Mutating an antibody Fv against an EVE domain-containing protein

The target is an EVE domain-containing protein: MNYWLLKTEPEEYSWDDLIKDKKGIWDGVKGNQALNNISRIQIGDRVFIYHTGKERSIIGTAEITSDPYPDPTEKDNKYLVFQLVPTAKLERPVSLQKIKELANDDSDEEKDILKNWELVRQPRLSIVPVTYEQWKKVIDVSSNGSIR

The starting Fv, numbered sequentially along each chain: VH: DVQLQESGPSLVKPSQTLSLTCSVTGDSLIAVFWSWIRKFPGNRLEYMGYVDPSDDAYYNPSLKSRISITRDTSKNQYYLDLNSVTTEDTATYYCANGQLGYWGQGTLVTVSA VL: DIVLTQSPATLSVTPGNSVSLSCRASQSVEQFLHWYQQKSHESPRLLIKYISELHSGIPSRFRGRGRGTRFRLSINSVETEDFGMYFCQQSFGPVDTFGGGTKLEIK

Predicted starting complex, target first:
């Protein structure tokens, strides 16, 4: 089982749209590195849904429900799509700012888990691999909250 | 790990409202859909409906005029109300998450005069 | 609503033999076909999701296959703990539906 983070502009396709649809197709990815990452996605993989723009936050989780396949609306077979269903909302959204703060916090024993993450290092990558440790850290941050 | 538990009466009279509570514990994530399912005598399962984070609910059309699924996030609880019950509503009632990967233990509700 | 028809209704098997259970949908459910086991006095247990993906902790002797409208659950070398009810379920349509079940019993 692999973990991923999927970036979306909420004005184009939001977390709430995925909830309303109950199931969705993730399409429109054009970048070569992102398409290479899609080619490694498998049924049962877990994903974070990340809102770009002003929000810049991880909102919820979803589950991959198909292997990647060529977008039937595209003439070129290199453009891969896949299907997913929403699974859970984070108790608190986890912002990119919070992730960057934790990645640079010398008192945080787990800062290196986040420091090398492609979400932090490659802001233009729209399909981001996530390690199990990164996944757990995000979930922990969402449930504990820094302000509690 | 998520734990779900149904609670409510085990006996309800015909024409009354069946009301059940699902209590959710042990999760740092909030599942986006919470479902109710029932199993009739004779092993038939029926999906009853769900409620989403916006408090919008979707119901099985066979129950639409009688069913209400609601939630109280402050108590981490979800509710089933089924109005105007008959003996044909006798079943074991389960709450579950939207993927039906986590189920409560089930509660038998008998509708009898 | 999407009707799921399971067959046979009852399947008698000697432990150690292999079996296959059928589920047919009234229309395509794509990959949104799932399998559950329910033993006496227990809640349903998710076995397989999305046709063929084993749920966490499920033994590899369980296998799902199919596509579109025709699906099968296979159990290789049935063990005594496998006896009980088996249900298919679809989550493609606006209303989830279950099959009528197959009872797996000792021969």
């Amino acid at each position: 089982m692999n973990y991923w983070l999927l970036k979306t502009e909420p004005e184009e396709y939001s977390w709430d749209d995925l909830i309303k649809d109950k199931k969705g197709i993730w399409d429109g990815v054009k970048g070569n590195q992102a398409l290479n990452n899609i080619s490694r996605i498998q049924i049962g993989d877990r994903v974070f849904i990340y809102h770009t723009g002003k929000e810049r936050s991880i909102i919820g989780t979803a589950e991959i429900t198909s292997d990647p396949y060529p977008d039937p609306t595209e003439k070129d077979n290199k453009y891969l799509v896949f299907q997913l269903v929403p699974t859970a909302k984070l108790e608190r959204p986890v912002s990119l700012q919070k992730i960057k703060e934790l990645a640079n916090d010398d008192s945080d024993e787990e800062k290196d888990i986040l420091k090398n993450w492609e979400l932090v290092r490659q802001p233009r990558l729209s399909i981001v691999p996530v390690t199990y440790e990164q996944w757990k850290k995000v979930i922990d941050v969402s449930s504990n909250g820094s302000i509690r | 790990d998520v734990q779900l538990q149904e609670s409510g009466p085990s006996l309800v009279k015909p024409s009354q409202t069946l009301s059940l509570t699902c209590s959710v514990t042990g999760d740092s994530l909030i599942a986006v859909f919470w479902s109710w399912i029932r199993k009739f005598p004779g092993n038939r399962l029926e999906y009853m409906g769900y409620v989403d984070p916006s408090d919008d609910a979707y119901y099985n059309p066979s129950l639409k005029s009688r069913i209400s699924i609601t939630r109280d996030t402050s108590k981490n609880q979800y509710y089933l109300d089924l109005n105007s019950v008959t003996t044909e509503d006798t079943a074991t009632y389960y709450c579950a998450n939207g993927q039906l990967g986590y189920w409560g233990q089930g509660t038998l509700v008998t509708v009898s005069a | 609503d999407i009707v799921l028809t399971q067959s046979p209704a009852t399947l008698s098997v000697t432990p150690g033999n292999s079996v296959s259970l059928s589920c047919r949908a009234s229309q395509s459910v794509e990959q949104f076909l799932h399998w559950y086991q329910q033993k006496s006095h227990e809640s349903p247990r998710l076995l397989i999701k999305y046709i063929s993906e084993l749920h966490s902790g499920i033994p590899s002797r369980f296998r799902g296959r199919g596509r579109g409208t025709r699906f099968r659950l296979s159990i290789n070398s049935v063990e005594t703990e496998d006896f009980g009810m088996y249900f298919c379920q679809q989550s493609f349509g606006p209303v989830d539906t279950f099959g009528g079940g197959t009872k797996l019993e000792i021969k």

Every structure and effect described here is predicted, and none rests on a binding measurement.

1. Heavy Gln99, in CDR-H3, packs against target Thr87. Will the target be bound less tightly after Q99Y?

Result: No, it is predicted to be bound more tightly, and this variant becomes the template. Tyr99 lies across target Val85, Pro86 and Thr87 and hydrogen-bonds to the Pro86 backbone, although light Phe32 loses its packing on target Thr65. A broad ring with a polar tip probably covers this strand better than glutamine does.

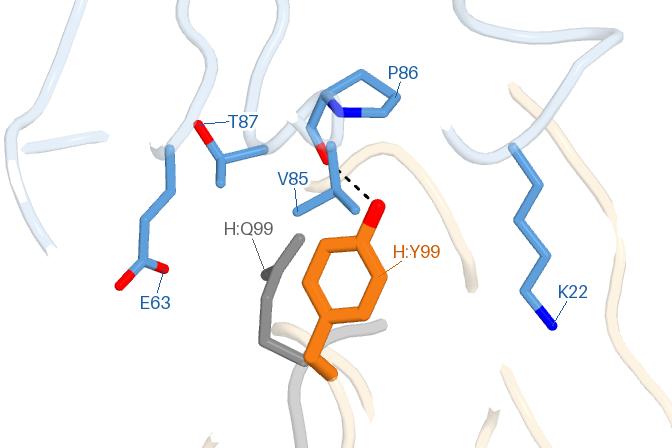
Heavy Q99Y near target Val85, Pro86 and Thr87, with the old side chain gray, the new one orange and target residues blue. The close-ups each come from a single predicted structure, whose polar contacts are dashed; a bond that most other predictions lack is treated as absent in the text.

2. Heavy Ser54, in CDR-H2, only grazes target Lys20. Is the S54A variant predicted to bind the target more strongly?

Result: No, it appears comparable, and the template stays. Alanine brushes Lys20 just as lightly, so the serine hydroxyl seems to contribute little.

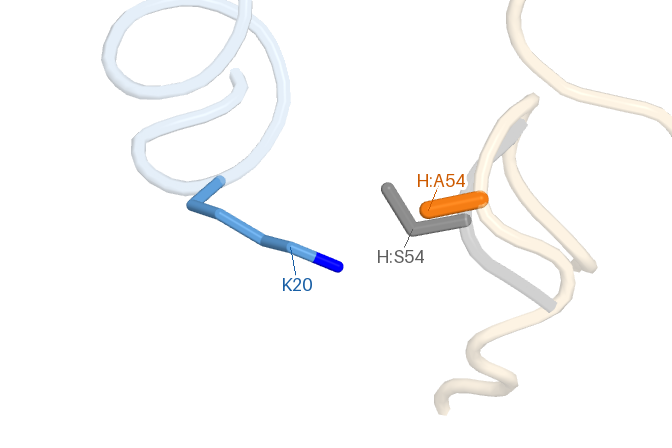
Heavy S54A beside target Lys20.

3. Heavy Phe33, in CDR-H1, rests against target Lys22 and Pro86. What does F33W do to complex formation?

Result: Complex formation is predicted to be disfavoured, so Phe33 stays. Tryptophan keeps Pro86 but trades Lys22 for target Ile19, and heavy Tyr99 stops packing on Pro86. New packing by light Tyr50 on target Val85 and light Phe92 on target Lys23 does not compensate. The larger ring may disturb the fit around Pro86.

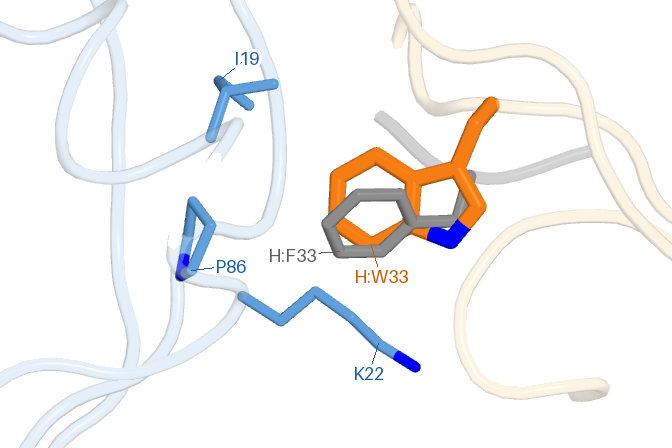
Heavy F33W with target Ile19, Lys22 and Pro86.

4. Heavy Ser28, in CDR-H1, makes glancing contact with target Glu91 and Ile147. Is binding preserved in the S28Y variant?

Result: Yes, predicted binding is essentially preserved, and the template is unchanged. Tyr28 finds no lasting partner, suggesting that bulk has little to offer here. Heavy Val32 loses its backbone hydrogen bond to target Thr87, and light Asp96 its salt bridge to target Lys22, without evident cost.

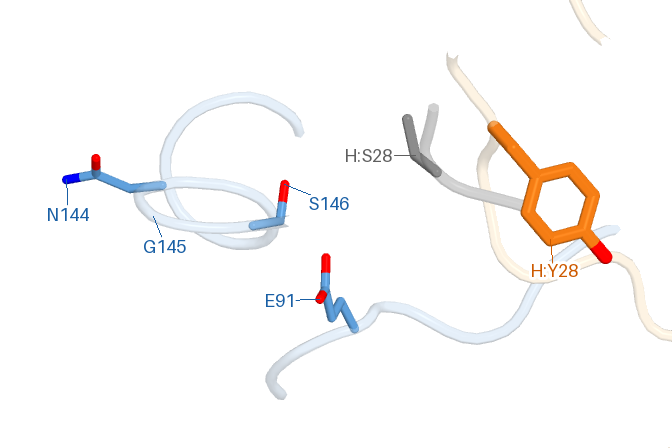
Heavy S28Y near target Glu91, Asn144, Gly145 and Ser146.

5. Consider again heavy Phe33, against target Lys22 and Pro86. Will the target be bound less tightly after F33I?

Result: Yes, far less tightly by prediction, and the mutation is dropped. No reliable pose emerges, so the new contacts are unknown. Isoleucine is hydrophobic but short and branched. Taken with tryptophan, this suggests that the site needs a flat ring of about phenylalanine's size.

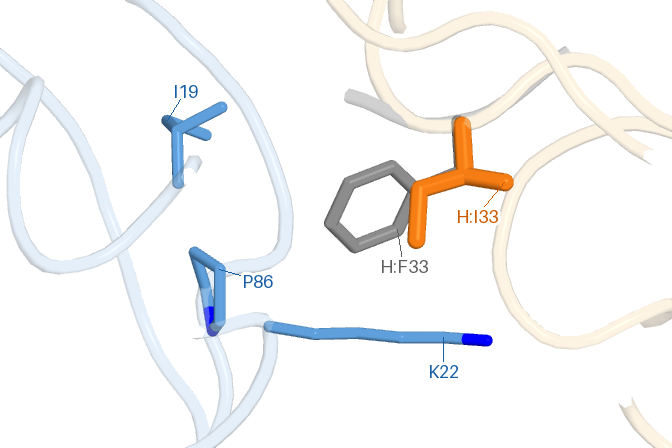
Heavy F33I laid onto the template's pose, with target Ile19, Lys22 and Pro86.

6. Heavy Val32, in CDR-H1, nestles among target Trp15, Ile19, Pro86, Thr87 and Ala88, with a backbone hydrogen bond to Thr87. Light Phe32, in CDR-L1, leans on target Lys23, while light His55, in CDR-L2, has no stable contact. Is the variant with heavy V32A, light F32Y and light H55D predicted to bind more strongly?

Result: No, it appears to bind much more weakly and cannot be placed with confidence, so the template stands. Alanine could leave valine's largely hydrophobic pocket underfilled, but the three mutations are not tested separately.

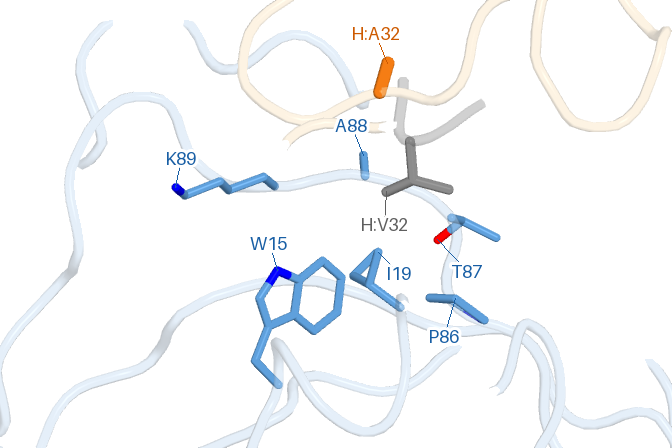
Heavy V32A laid onto the template's pose, with target Trp15, Ile19 and Pro86 to Lys89.

7. Heavy Ile30, in CDR-H1, forms a backbone-to-backbone hydrogen bond with target Lys89. Light Glu53, in CDR-L2, sits near the like charge of target Glu63, and light Asp96, in CDR-L3, pairs with target Lys22. How do heavy I30T, light E53A and light D96W together affect complex formation?

Result: Complex formation is predicted to be strongly disfavoured, and none is kept. The pose is too uncertain to read. Tryptophan might crowd the space by Lys22, or threonine might unsettle CDR-H1, but the old contacts cannot identify the cause.

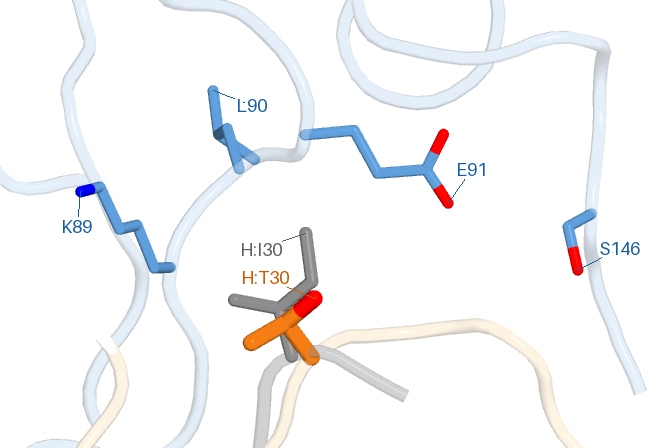
Heavy I30T near target Lys89, Leu90, Glu91 and Ser146.

8. In this template, heavy Leu29 of CDR-H1 has no persistent contact, and heavy Ile30 bonds to the backbone of target Lys89. Heavy Asp52, in CDR-H2, touches target Ile19 and forms a salt bridge with target Lys20. Is binding preserved with heavy L29H, I30W and D52Y combined?

Result: No, predicted binding is greatly reduced, and the template remains. No dependable pose is found. Three rings arriving together may overcrowd these loops, and the salt bridge is forfeited, though no single mutation can be blamed.

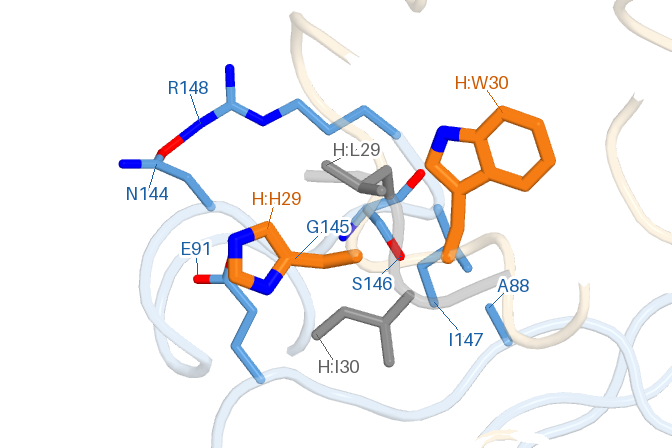
Heavy I30W and L29H laid onto the template's pose, with target Ala88, Glu91 and Asn144 to Arg148.

9. Heavy Val32 fills the pocket by target Trp15 and Ile19, and heavy Phe33 meets target Lys22 and Pro86. Light Gln31, in CDR-L1, hydrogen-bonds to target Gln83 and the Thr65 backbone. Will the target be bound less tightly after heavy V32Y, heavy F33I and light Q31N?

Result: Yes, it is expected to be bound far less tightly, with no trustworthy pose, and the variant is set aside. F33I alone causes a similarly large drop, so this says little about the other two mutations.

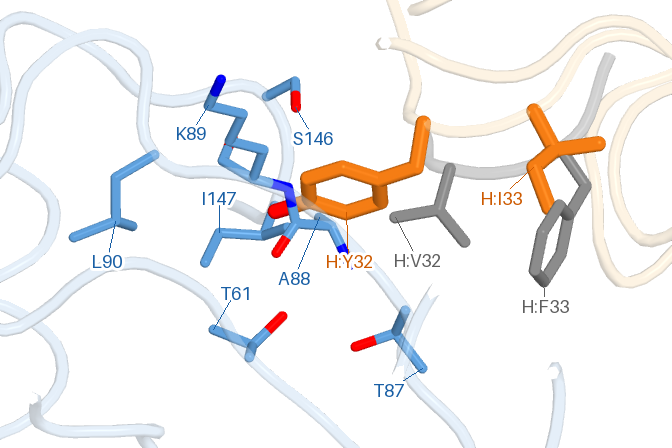
Heavy V32Y and F33I laid onto the template's pose, with target Thr87, Ala88, Lys89 and Leu90.

10. Light Glu53 holds its negative charge close to target Glu63. Is the E53V variant predicted to bind the target more strongly?

Result: Yes, it appears to bind more strongly, and it becomes the template. Val53 settles against target Ile43 and Gly44. Light Gln31, Phe32 and Lys49 gain packing on target Ile43, Thr65 and Glu63, respectively. Valine probably both relieves repulsion and suits the nonpolar patch. The gain comes even though light Phe92 loses its backbone hydrogen bond to target Lys23, and light Asp96 its salt bridge to target Lys22.

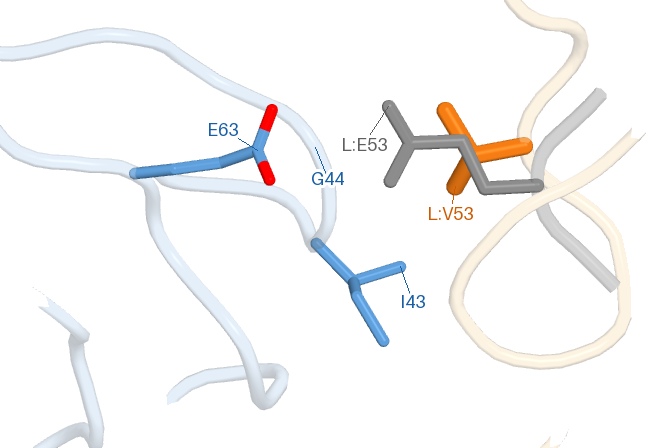
Light E53V with target Ile43, Gly44 and Glu63.

11. Heavy Phe33 still lies against target Lys22 and Pro86. What does F33D do to complex formation?

Result: Complex formation is predicted to be heavily disfavoured, and phenylalanine is retained. The model yields no convincing pose. Aspartate could in principle pair with Lys22, but charge apparently cannot replace a ring lying against proline and the lysine's hydrocarbon stem.

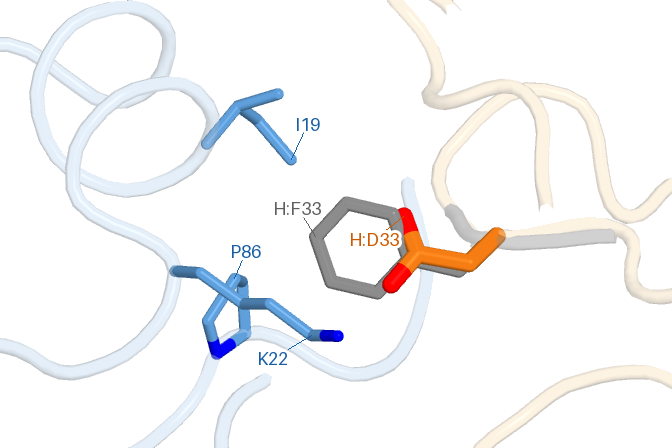
Heavy F33D laid onto the template's pose, with target Ile19, Lys22 and Pro86.

12. Heavy Pro53, in CDR-H2, touches target Ile19. Light Phe32 packs against target Lys23 and Thr65, and light Ser52, in CDR-L2, has no regular partner. Is binding preserved with heavy P53Y, light F32Y and light S52R together?

Result: Predicted binding is preserved and improved, and all three enter the template. Heavy Tyr53 packs against target Ile19 and Lys89 and hydrogen-bonds to target Trp15 and Asp16. Light Tyr32 keeps the old packing and adds hydrogen bonds to target Thr65 and Gln83, while light Arg52 forms a salt bridge with target Asp67. Each plausibly helps, but their shares are unknown. F32Y also appears in variant 6, so a mutation cannot be judged by its group's outcome alone.

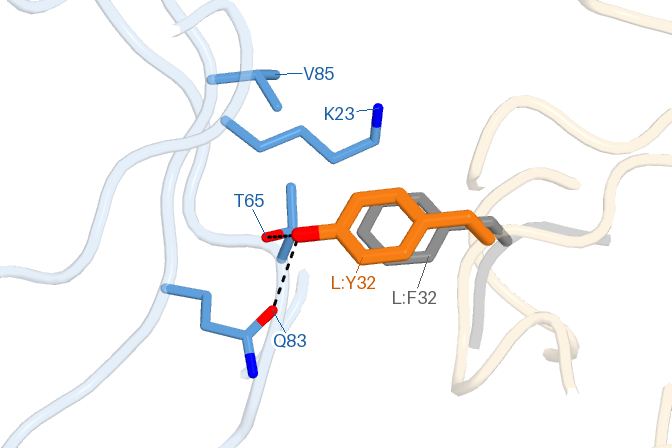
Light F32Y with target Lys23, Thr65, Gln83 and Val85.

13. Heavy Ala31, in CDR-H1, skims target Thr87 and Ala88. Will the target be bound less tightly after A31Q?

Result: No, about equally tightly by prediction, so alanine stays. Glutamine skims the same two residues, and its extra length probably extends into solvent.

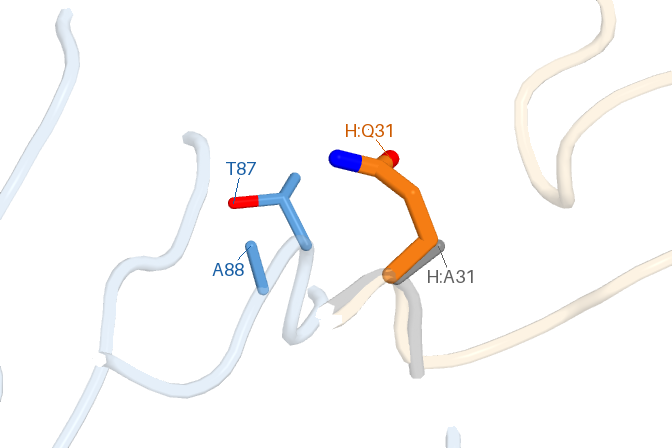
Heavy A31Q beside target Thr87 and Ala88.

14. Heavy Val32 occupies its pocket, heavy Tyr53 hydrogen-bonds to target Trp15 and Asp16, and heavy Tyr99 covers target Val85 to Thr87. Is the variant with heavy V32N, Y53Q and Y99V predicted to bind more strongly?

Result: No, it appears to bind far more weakly, with no credible pose, and the template holds. Losing two rings while putting a polar amide into a hydrophobic pocket likely removes much of the packing, although the individual costs are unresolved.

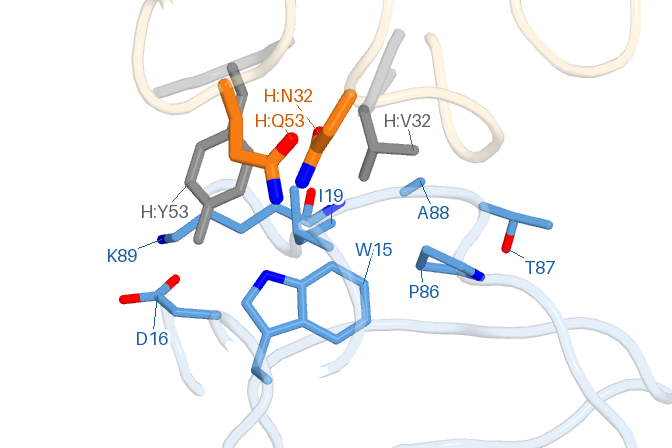
Heavy V32N and Y53Q laid onto the template's pose, with target Trp15, Asp16, Ile19 and Pro86 to Lys89.

15. Heavy Tyr53 packs against target Ile19 and Lys89 while bonding to target Trp15 and Asp16. How does Y53K affect complex formation?

Result: Complex formation is predicted to be disfavoured, and tyrosine is kept. Lysine retains the packing but loses both hydrogen bonds and brings a positive charge near Lys89, which together probably explain the decline. Heavy Val32 also loses its backbone bond to target Thr87, and heavy Asp52 its contact with Ile19.

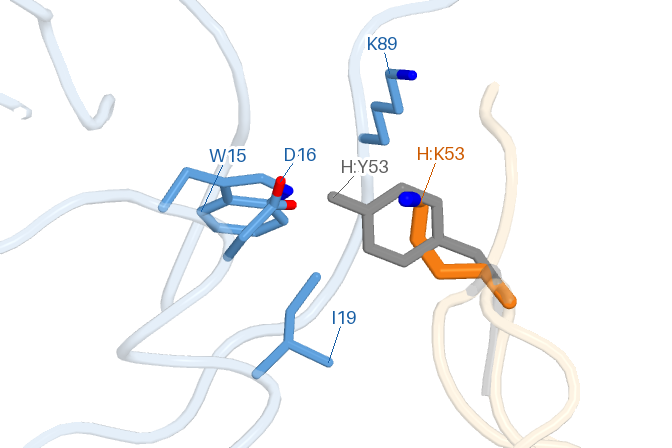
Heavy Y53K with target Trp15, Asp16, Ile19 and Lys89.

The best design is variant 12, carrying heavy P53Y and Q99Y with light F32Y, S52R and E53V. Its interface is confidently modelled, and it is predicted to bind far better than the starting Fv.

Its sequence is: VH: DVQLQESGPSLVKPSQTLSLTCSVTGDSLIAVFWSWIRKFPGNRLEYMGYVDYSDDAYYNPSLKSRISITRDTSKNQYYLDLNSVTTEDTATYYCANGYLGYWGQGTLVTVSA VL: DIVLTQSPATLSVTPGNSVSLSCRASQSVEQYLHWYQQKSHESPRLLIKYIRVLHSGIPSRFRGRGRGTRFRLSINSVETEDFGMYFCQQSFGPVDTFGGGTKLEIK

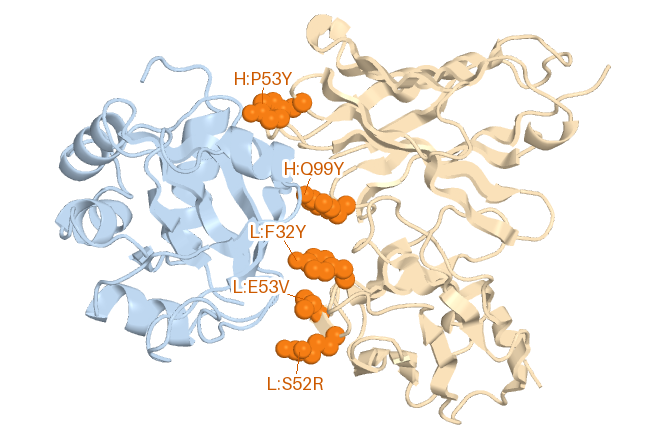
The final complex, with the target pale blue, the binder pale orange and side chains that differ from the start as orange spheres.

What does this target want from a binder? On the heavy chain, the predictions favour Phe33 against target Pro86 and Lys22, Tyr99 across target Val85 to Thr87, and Tyr53 reaching target Trp15 and Asp16. They also support keeping compact, hydrophobic Val32 in its pocket, though it is never mutated alone, and the CDR-H1 backbone bonds to target Thr87 and Lys89.

On the light chain, they favour nonpolar Val53 by target Ile43. The best model also has Gln31 and Tyr32 hydrogen-bonding to target Thr65 and Gln83, Lys49 and Tyr50 engaging target Glu63, and positive Arg52 opposite target Asp67.

The substitutions tried at heavy 28, 31 and 54 offer no predicted gain. The predictions argue against a larger, branched or acidic replacement for heavy Phe33, and against placing like charges beside target Glu63 or Lys89.